The target is an ABM domain-containing protein from Dermatophilaceae.

Target sequence: MTSFYAEFTAAAGREDDCARLVADYTQATRAEEGCVVFEPYVERDRPRRYFIYEVYEDDQAFADHVASPHGVQFNEQLGDVIEEDASRLKFLDRPPLND

Starting antibody Fv, VH and VL: VH: EVQLVESGGGLVQPGGSLRLSCAASGFPSSSKKIHWVRQAPGKGLEWVAYIKTSLDSTSYADSVKGRFTISADTSKNTAYLQMNSLRAEDTAVYYCARHILELGLLRMYWGQGTLVTVSS VL: DIQMTQSPSSLSASVGDRVTITCRASQSVDNEFAWYQQKPGKAPKLLIYSTDTLDSGVPSRFSGSRSGTDFTLTISSLQPEDFATYYCQQQYETPLTFGQGTKVEIK

In silico complex, binder last:
Amino acid sequence: MTSFYAEFTAAAGREDDCARLVADYTQATRAEEGCVVFEPYVERDRPRRYFIYEVYEDDQAFADHVASPHGVQFNEQLGDVIEEDASRLKFLDRPPLND
Amino acid sequence: EVQLVESGGGLVQPGGSLRLSCAASGFPSSSKKIHWVRQAPGKGLEWVAYIKTSLDSTSYADSVKGRFTISADTSKNTAYLQMNSLRAEDTAVYYCARHILELGLLRMYWGQGTLVTVSS
Amino acid sequence: DIQMTQSPSSLSASVGDRVTITCRASQSVDNEFAWYQQKPGKAPKLLIYSTDTLDSGVPSRFSGSRSGTDFTLTISSLQPEDFATYYCQQQYETPLTFGQGTKVEIK
């Protein structure tokens, strides 16, 4: 499993553009065979601040996601409407659990 | 293949002006943030300016504020650095740089550099 | 502004030595961090981006790592062609800032 979260901040005045991009991307990404989790959120007190939790079956499924037509389009267009240069990814490992 | 080509460097007297150009090819169309970085002879690297054309956003190092202006012509895929009131300490190789995503991670691409010499 | 404190400023080592260069950011830069190699008279060459990702064509003896705000470039077995100056850079926010450089000399 390849797990990470993505964070970025919609630029002021571009909130609706960013929301549309995220909504379309969510629909397309959830349709991928290798996508296990794709869950976007905004912070309650900072609604321009996005947090997206993502899980893919393996590193190849993640690479396929990035190279997909919707992945390429999203990454190209997102950078134009956020404060950052691109979404910022933080890769995750599971902590030791009793399960 | 992505490529950045700087031009417009040369010899100029103190107080003079130069305009540098950064022509880009092979970049994804949405990559619209351009940086300028310089290196004085025998010195380290210093960030100078950036422009993000999608947001009409610019930023400058304190050392060049009020003297340098970054701009872009998206129809020509070219960024510019207008340098006015040049000083001897502005002597450097000037690089332009742009980001591209590689498997979701930002990689910065650099041009070859153009030399600006400010001397009497 | 984010200050990048790079150490050491220079070092001498023998071929085959393990070399470690460190860079401390004055605040969090997440993984938005790069290492460059520069040889005399040449433009800087990207070695590592996003903290630990080797750029294409960079030998596997180079590696990057992070602990909090401390970043490390390691050369596992120094080669004669690794004689150069190395720079760290944060890419988290403007002004993008660099370490002052580390000159690696081979004895």
């Amino acid at each position: 499993m390849t797990s990470f979260y993505a964070e970025f901040t919609a630029a002021a005045g571009r909130e609706d553009d960013c929301a549309r991009l995220v909504a379309d991307y969510t629909q397309a990404t959830r349709a991928e065979e290798g996508c296990v989790v794709f869950e976007p959120y905004v912070e309650r007190d900072r609604p321009r601040r996005y947090f997206i939790y993502e899980v893919y079956e393996d590193d190849q499924a993640f690479a396929d996601h990035v190279a997909s037509p919707h992945g390429v389009q999203f990454n190209e267009q997102l950078g134009d409407v956020i404060e950052e240069d691109a979404s910022r990814l933080k890769f995750l490992d599971r902590p030791p659990l009793n399960d | 293949e992505v490529q950045l080509v700087e031009s417009g460097g040369g010899l100029v007297q103190p107080g003079g002006s130069l305009r540098l150009s950064c022509a880009a090819s092979g970049f994804p169309s949405s990559s619209k943030k351009i940086h300028w970085v310089r290196q004085a002879p025998g010195k380290g690297l210093e960030w100078v300016a950036y422009i993000k054309t999608s947001l009409d956003s610019t930023s400058y190092a304190d050392s060049v504020k009020g003297r340098f202006t970054i701009s872009a012509d998206t129809s020509k895929n070219t960024a510019y650095l207008q340098m006015n009131s040049l000083r001897a300490e502005d002597t450097a190789v000037y690089y332009c740089a742009r980001h591209i995503l590689e498997l979701g991670l930002l990689r910065m691409y650099w041009g070859q550099g153009t030399l600006v010499t400010v001397s009497s | 502004d984010i200050q990048m404190t790079q150490s050491p400023s220079s070092l001498s080592a023998s071929v085959g030595d393990r070399v470690t260069i460190t860079c401390r950011a004055s605040q969090s830069v997440d993984n938005e961090f790069a290492w460059y190699q520069q040889k005399p008279g040449k433009a800087p060459k990207l070695l590592i981006y996003s903290t630990d990702t080797l750029d294409s064509g960079v030998p596997s003896r180079f590696s990057g790592s992070r602990s909090g705000t401390d970043f490390t470039l390691t050369i596992s077995s120094l080669q004669p062609e690794d004689f150069a100056t190395y720079y760290c850079q944060q890419q988290y926010e403007t002004p993008l800032t660099f370490g002052q450089g580390t000159k690696v000399e081979i004895k």

Structures and outcomes alike are computed, not measured: each verdict is an in silico prediction of binding, based on how a model rated the interface.

The first candidate carried a single replacement, S54H, in the second CDR loop of VH (residues are counted straight along each chain). The serine sat against the target's D80, its side chain hydrogen-bonding to the D80 backbone while its own backbone bonded to R14. S54H was predicted to be strongly deleterious, so the starting design remained the running best. The model settled on no pose it trusted, so there are no new contacts to read. One plausible reason is size: histidine is much bulkier than serine, and this spot had been filled by a small polar residue.

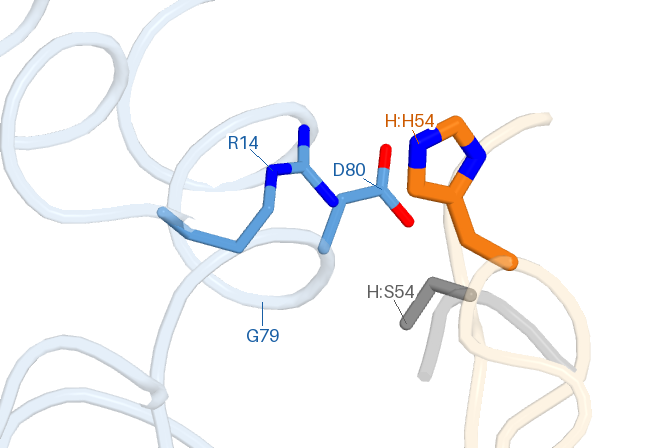
VH S54H beside the target's R14, G79 and D80, with the old side chain in gray, the new one in orange and the target in blue. Here and below, any dashes link polar atoms that lie close in one sampled model; some don't hold up in repeat predictions, and the text doesn't count them.

Next came G104L, in the third CDR loop of VH. The glycine, with no side chain to offer, only brushed the target's V66 and L89. The replacement was predicted to be beneficial, and it became the running best. The leucine nestled against F62, V66, N75 and L89, and elsewhere VL E32 formed a salt bridge with the target's R88. The likely gain is a greasy side chain meeting a mostly greasy patch.

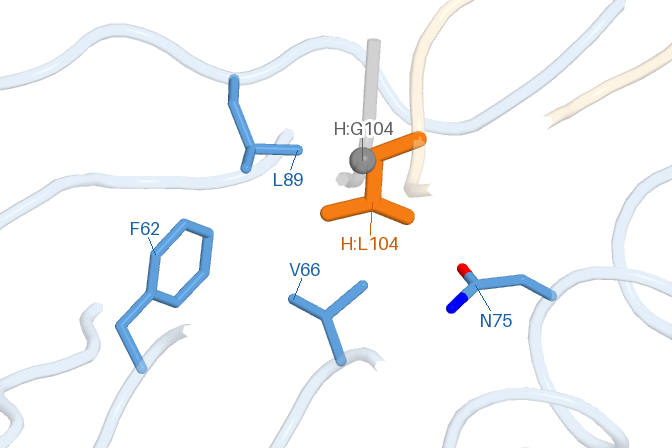
VH G104L near the target's F62, V66, N75 and L89.

Two replacements in the first CDR loop of VH followed, K32R and I34L. In the running best K32 made only glancing contact with the target's E76 and D85, and I34 did not reach the target. Together they were predicted to strengthen binding, and both were carried forward. R32 now formed a salt bridge with E76, lay against D85, and hydrogen-bonded through its side chain to the backbones of N75 and D85. L34 still touched nothing on the target. Arginine's positive charge and several hydrogen-bonding groups fit this acidic stretch, though the pair was never separated.

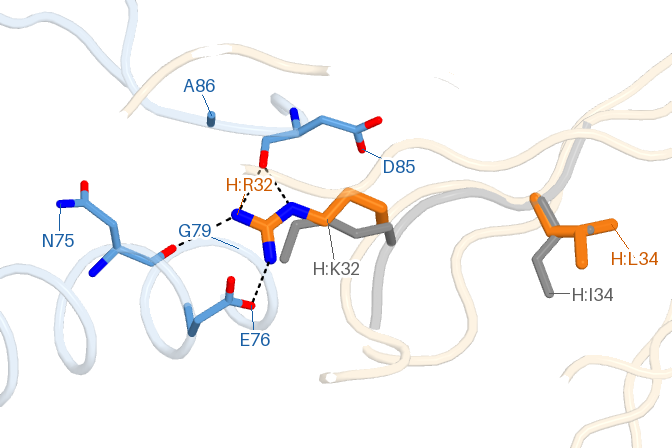
VH K32R and I34L, with the target's N75, E76, G79, D85 and A86.

The next candidate combined H99T and L104E in VH with D30G in VL. H99 hydrogen-bonded to the target's D85, L104 covered F62, V66 and N75, and VL D30 held a salt bridge with K90. This trio was expected to be a weaker binder, and the running best stood. T99 kept the bond to D85. E104 kept V66, reached L89 and hydrogen-bonded to N75, but lost F62, while G30 lost the salt bridge altogether. A charged group on a greasy patch and a missing charge pair are both reasonable suspects, but the candidate cannot divide the blame.

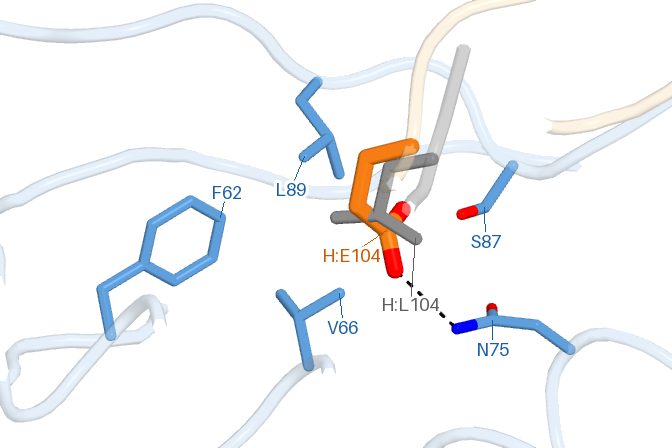
VH L104E near the target's F62, V66, N75, S87 and L89.

S29T, in the first CDR loop of VH, was tried alone. The serine barely reached the target's E76. The replacement was predicted to be neutral and was not adopted. Threonine made the same faint contact, as might be expected of a small polar residue replacing another at the rim.

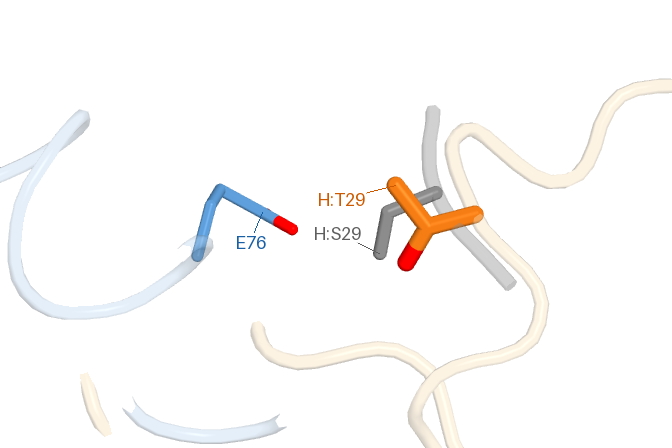
VH S29T and the target's E76.

Three VH replacements were then combined: S29H, S31T and L103M. S29 grazed E76, S31 rested against D80, and L103 lightly touched V66. The combination was predicted to be harmful, leaving the running best in place. That came despite new contacts: H29 leaned on E76, and M103 covered F62, A63 and V66. T31, however, lost D80, and R32 swung toward D80, giving up its bonds to the N75 and D85 backbones. Disturbing that arginine may have cost more than the new contacts returned, but this is only an inference.

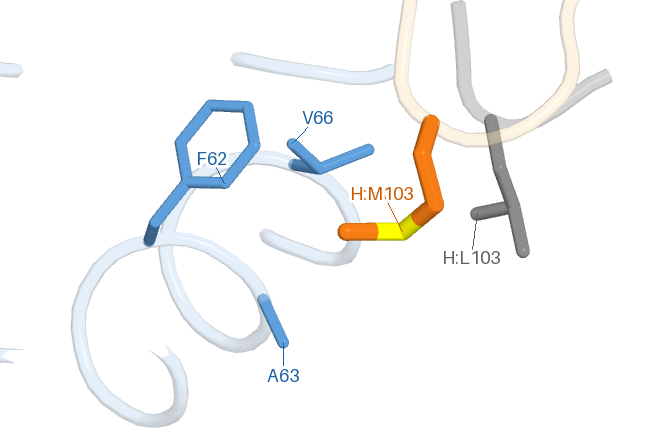
VH L103M with the target's F62, A63 and V66.

Another VH trio joined R32Y, L55V and L103I. R32 had its salt bridge with E76 and its contacts with D85 and N75; L55 sat on A11 and V81; L103 just reached V66. The trio was predicted to weaken binding, so none of it was kept. Y32 had no steady contact with the target, whereas V55 and I103 touched the same residues as before. The uncharged tyrosine's failure to replace arginine's salt bridge is the likeliest culprit.

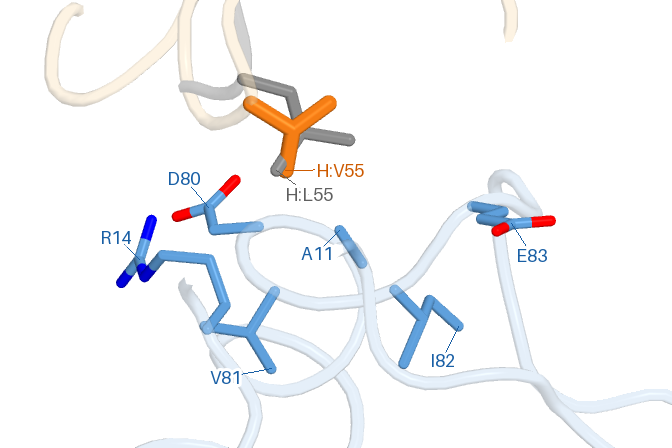
VH L55V near the target's A11, R14, D80, V81, I82 and E83.

T51A moved to the second CDR loop of VL, where the threonine had no steady contact with the target. It was predicted to be harmless, making no real difference, and the running best was unchanged. The alanine made no contact either, which fits a position facing away from the action.

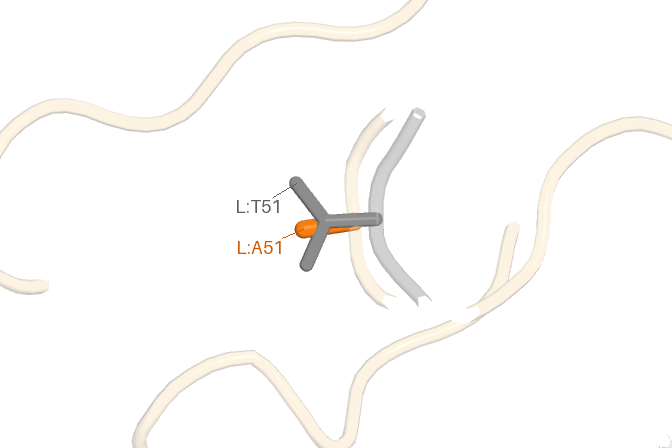
VL T51A, with no target residue close enough to be drawn.

The next candidate brought S31Q, H99Y and L104W together in VH. S31 lay against D80, H99 hydrogen-bonded to D85, and L104 covered F62, V66 and N75. The set was predicted to be neutral overall, and the running best held. Y99 rested on D85 without the hydrogen bond, W104 kept F62 and V66 and traded N75 for L89, and Q31 only grazed D80. Elsewhere, L101 lost A86 and VL E32 lost its salt bridge with R88. Gains and losses may simply have cancelled out.

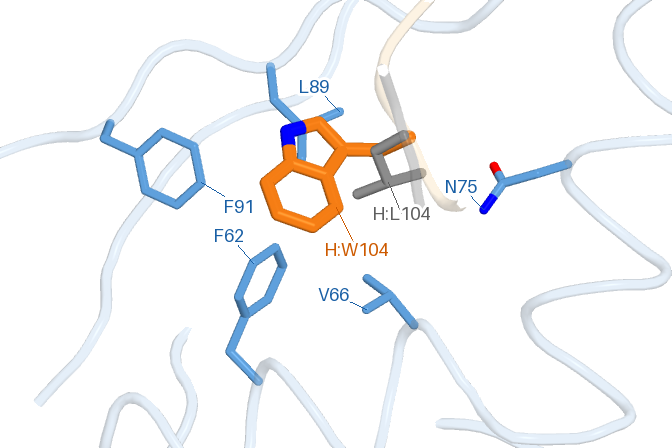
VH L104W among the target's F62, V66, N75, L89 and F91.

L55D and H99R were paired next, both in VH. L55 sat on the target's A11 and V81, and H99 hydrogen-bonded to D85. The pair was predicted to be severely deleterious, and the running best stayed put. R99 did form a salt bridge with D85, but D55 had no steady contact, and R32 shifted toward G79 and D80, losing its salt bridge with E76. Aspartate is charged where leucine had met two nonpolar residues, a probable source of trouble, though the pair was tested only together.

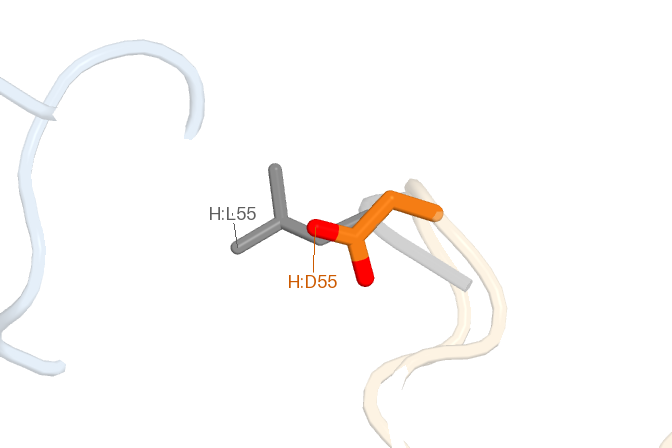
VH L55D, with the old binder laid onto the new pose and no target residue close enough to be drawn.

The following candidate changed S31G and M108P in VH and Q91S in VL. S31 lay against D80, while neither M108 nor VL Q91 had a steady contact. The set was predicted to boost binding, and all three replacements entered the running best. G31 formed a hydrogen bond from its backbone to D80, P108 still touched nothing, and S91 just reached R88. K33 no longer rested on D85. The new backbone bond may have helped, but the contacts do not settle which replacement mattered.

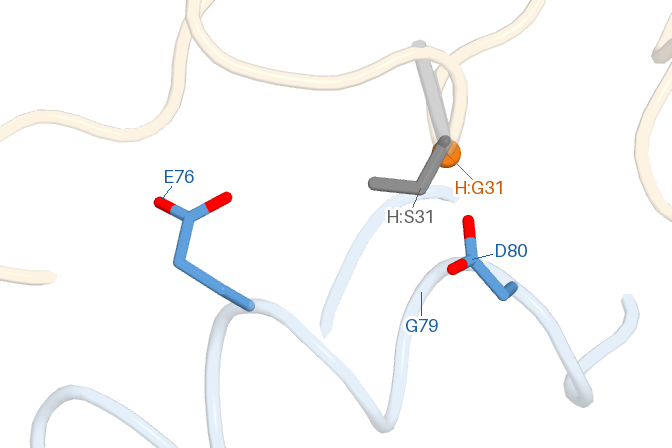
VH S31G with the target's E76, G79 and D80.

Two VL replacements, E32G and Y92N, came next. Both residues served the target's R88: E32 through a salt bridge, Y92 through a backbone hydrogen bond and the broad face of its ring. The pair was expected to be a weaker binder, and neither was carried forward. N92 kept the backbone bond and added one from its side chain, but G32 had nothing to offer R88. Losing the negative charge opposite an arginine probably hurt.

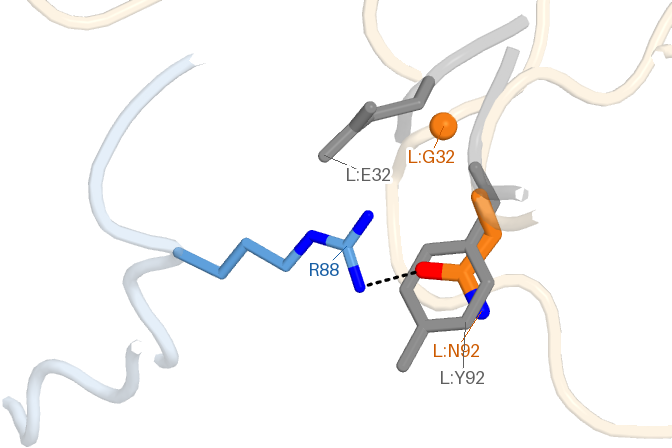
VL Y92N and E32G around the target's R88.

H99R in VH returned, this time with Y92Q in VL. H99 hydrogen-bonded to D85, and Y92 held R88 through its backbone and ring. The pair was predicted to be neutral, and the running best did not change. R99 formed a salt bridge with D85, while Q92 kept the backbone bond and added a side-chain bond to R88. Polar contacts seem to have made up for the lost ring.

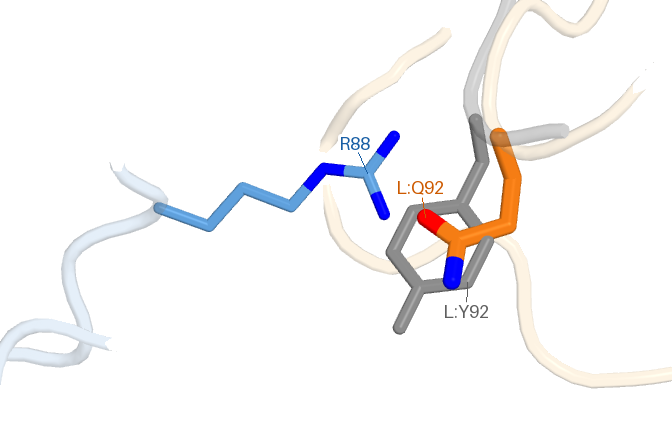
VL Y92Q and the target's R88.

H99A and L104I were then made together in VH. H99 still had its hydrogen bond to D85, and L104 covered F62 and V66. They were predicted to be helpful, and the candidate became the running best. A99 barely touched D85, but I104 covered F62, V66 and L89, L103 now lay on V66, and VL E32 added packing against R88. Wider greasy coverage may have outweighed the lost hydrogen bond.

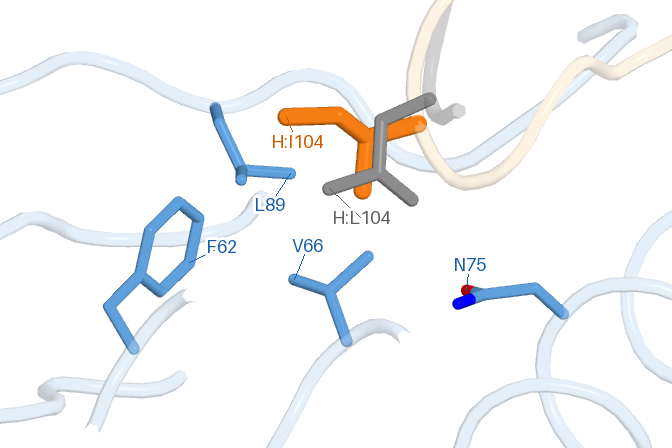
VH L104I with the target's F62, V66, N75 and L89.

R32Y was also tested by itself. In this running best R32 lay against the target's D85. The replacement was predicted to diminish binding greatly, and the arginine stayed. Y32 made no steady contact; K33 moved onto D85, but L55 lost V81 and VL E32 lost its packing on R88. Tyrosine carries no positive charge to offer the acidic surface here, which probably explains much of the drop.

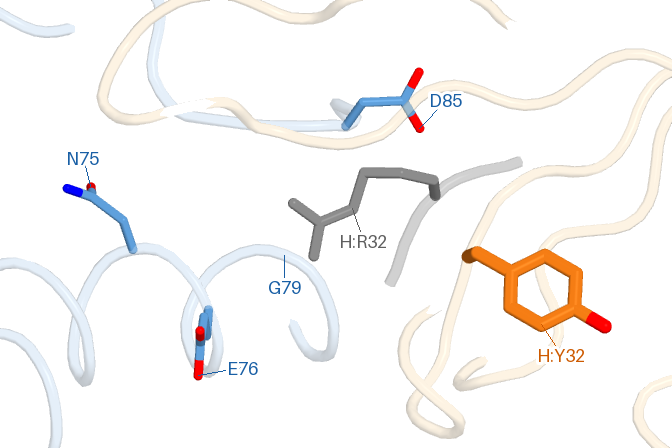
VH R32Y near the target's N75, E76, G79 and D85.

Next, L101I and I104E in VH were joined by S91G in VL. L101 covered N75 and A86, I104 covered F62, V66 and L89, and S91 barely reached R88. The trio was predicted to be highly deleterious, and the running best survived intact. I101 kept only A86; E104 hydrogen-bonded to N75 but gave up F62; L103 lost V66; G91 touched R88 as faintly as before. Glutamate's charge on the greasy patch is the natural suspect, though not an isolated one.

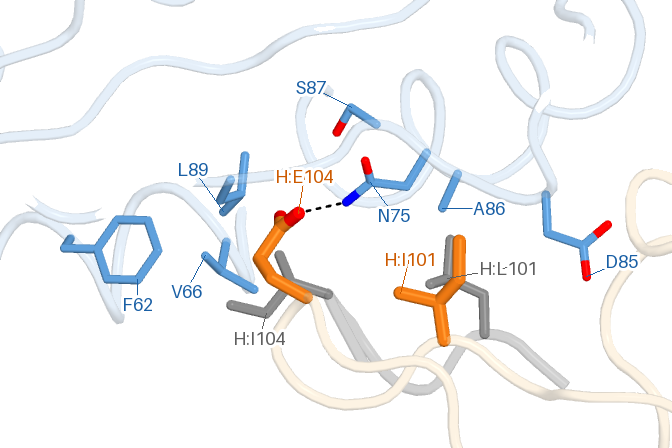
VH I104E and L101I around the target's F62, V66, N75, D85, A86, S87 and L89.

Y92W in VL was made alone. Y92 contacted R88 through its backbone bond and its ring. The swap was predicted to be neutral, so the tyrosine stayed. W92 kept both contacts, one aromatic ring standing in for another, although E32 lost its packing on R88.

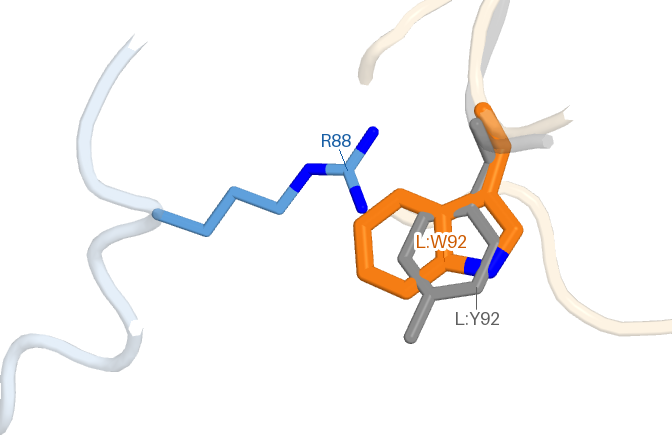
VL Y92W beside the target's R88.

The overall best was therefore the candidate that brought in H99A and L104I, predicted to be a far stronger binder than the starting design.

Final design, VH and VL: VH: EVQLVESGGGLVQPGGSLRLSCAASGFPSSGRKLHWVRQAPGKGLEWVAYIKTSLDSTSYADSVKGRFTISADTSKNTAYLQMNSLRAEDTAVYYCARAILELILLRPYWGQGTLVTVSS VL: DIQMTQSPSSLSASVGDRVTITCRASQSVDNEFAWYQQKPGKAPKLLIYSTDTLDSGVPSRFSGSRSGTDFTLTISSLQPEDFATYYCQQSYETPLTFGQGTKVEIK

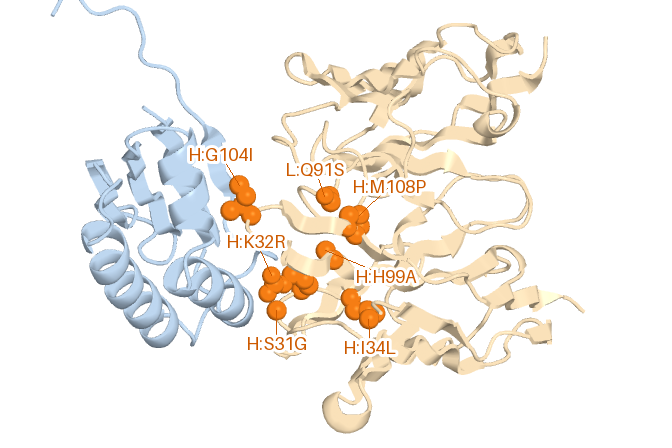
The whole final complex, with the target in pale blue, the binder in pale orange and the side chains that differ from the start as orange spheres.

For this target, the predictions favor a greasy center ringed by matched charges. VH 104 wants a nonpolar side chain against F62, V66 and L89: leucine helped on its own, isoleucine did well alongside H99A, and both candidates with glutamate there fared badly. VH 32 wants arginine near E76 and D85; tyrosine failed alone and in company. VH 54 is best left as serine, since histidine alone was very costly. Leucine at VH 55 looks worth keeping over A11 and V81, with aspartate a likely mistake. At VH 31, glycine arrived in a winning set, so its own value is unproven.

On the VL side, acidic residues at 30 and 32 pair sensibly with K90 and R88, though each was removed only alongside other replacements. VL 92 is more forgiving: tryptophan was neutral alone, and glutamine was neutral in a pair. VH 99 also tolerated variety, and its bond to D85 appears dispensable. VH 29 and VL 51 offered little to gain from the single swaps tried. Above all, the predictions advise against putting charge on the greasy patch or taking arginine away from the acidic one.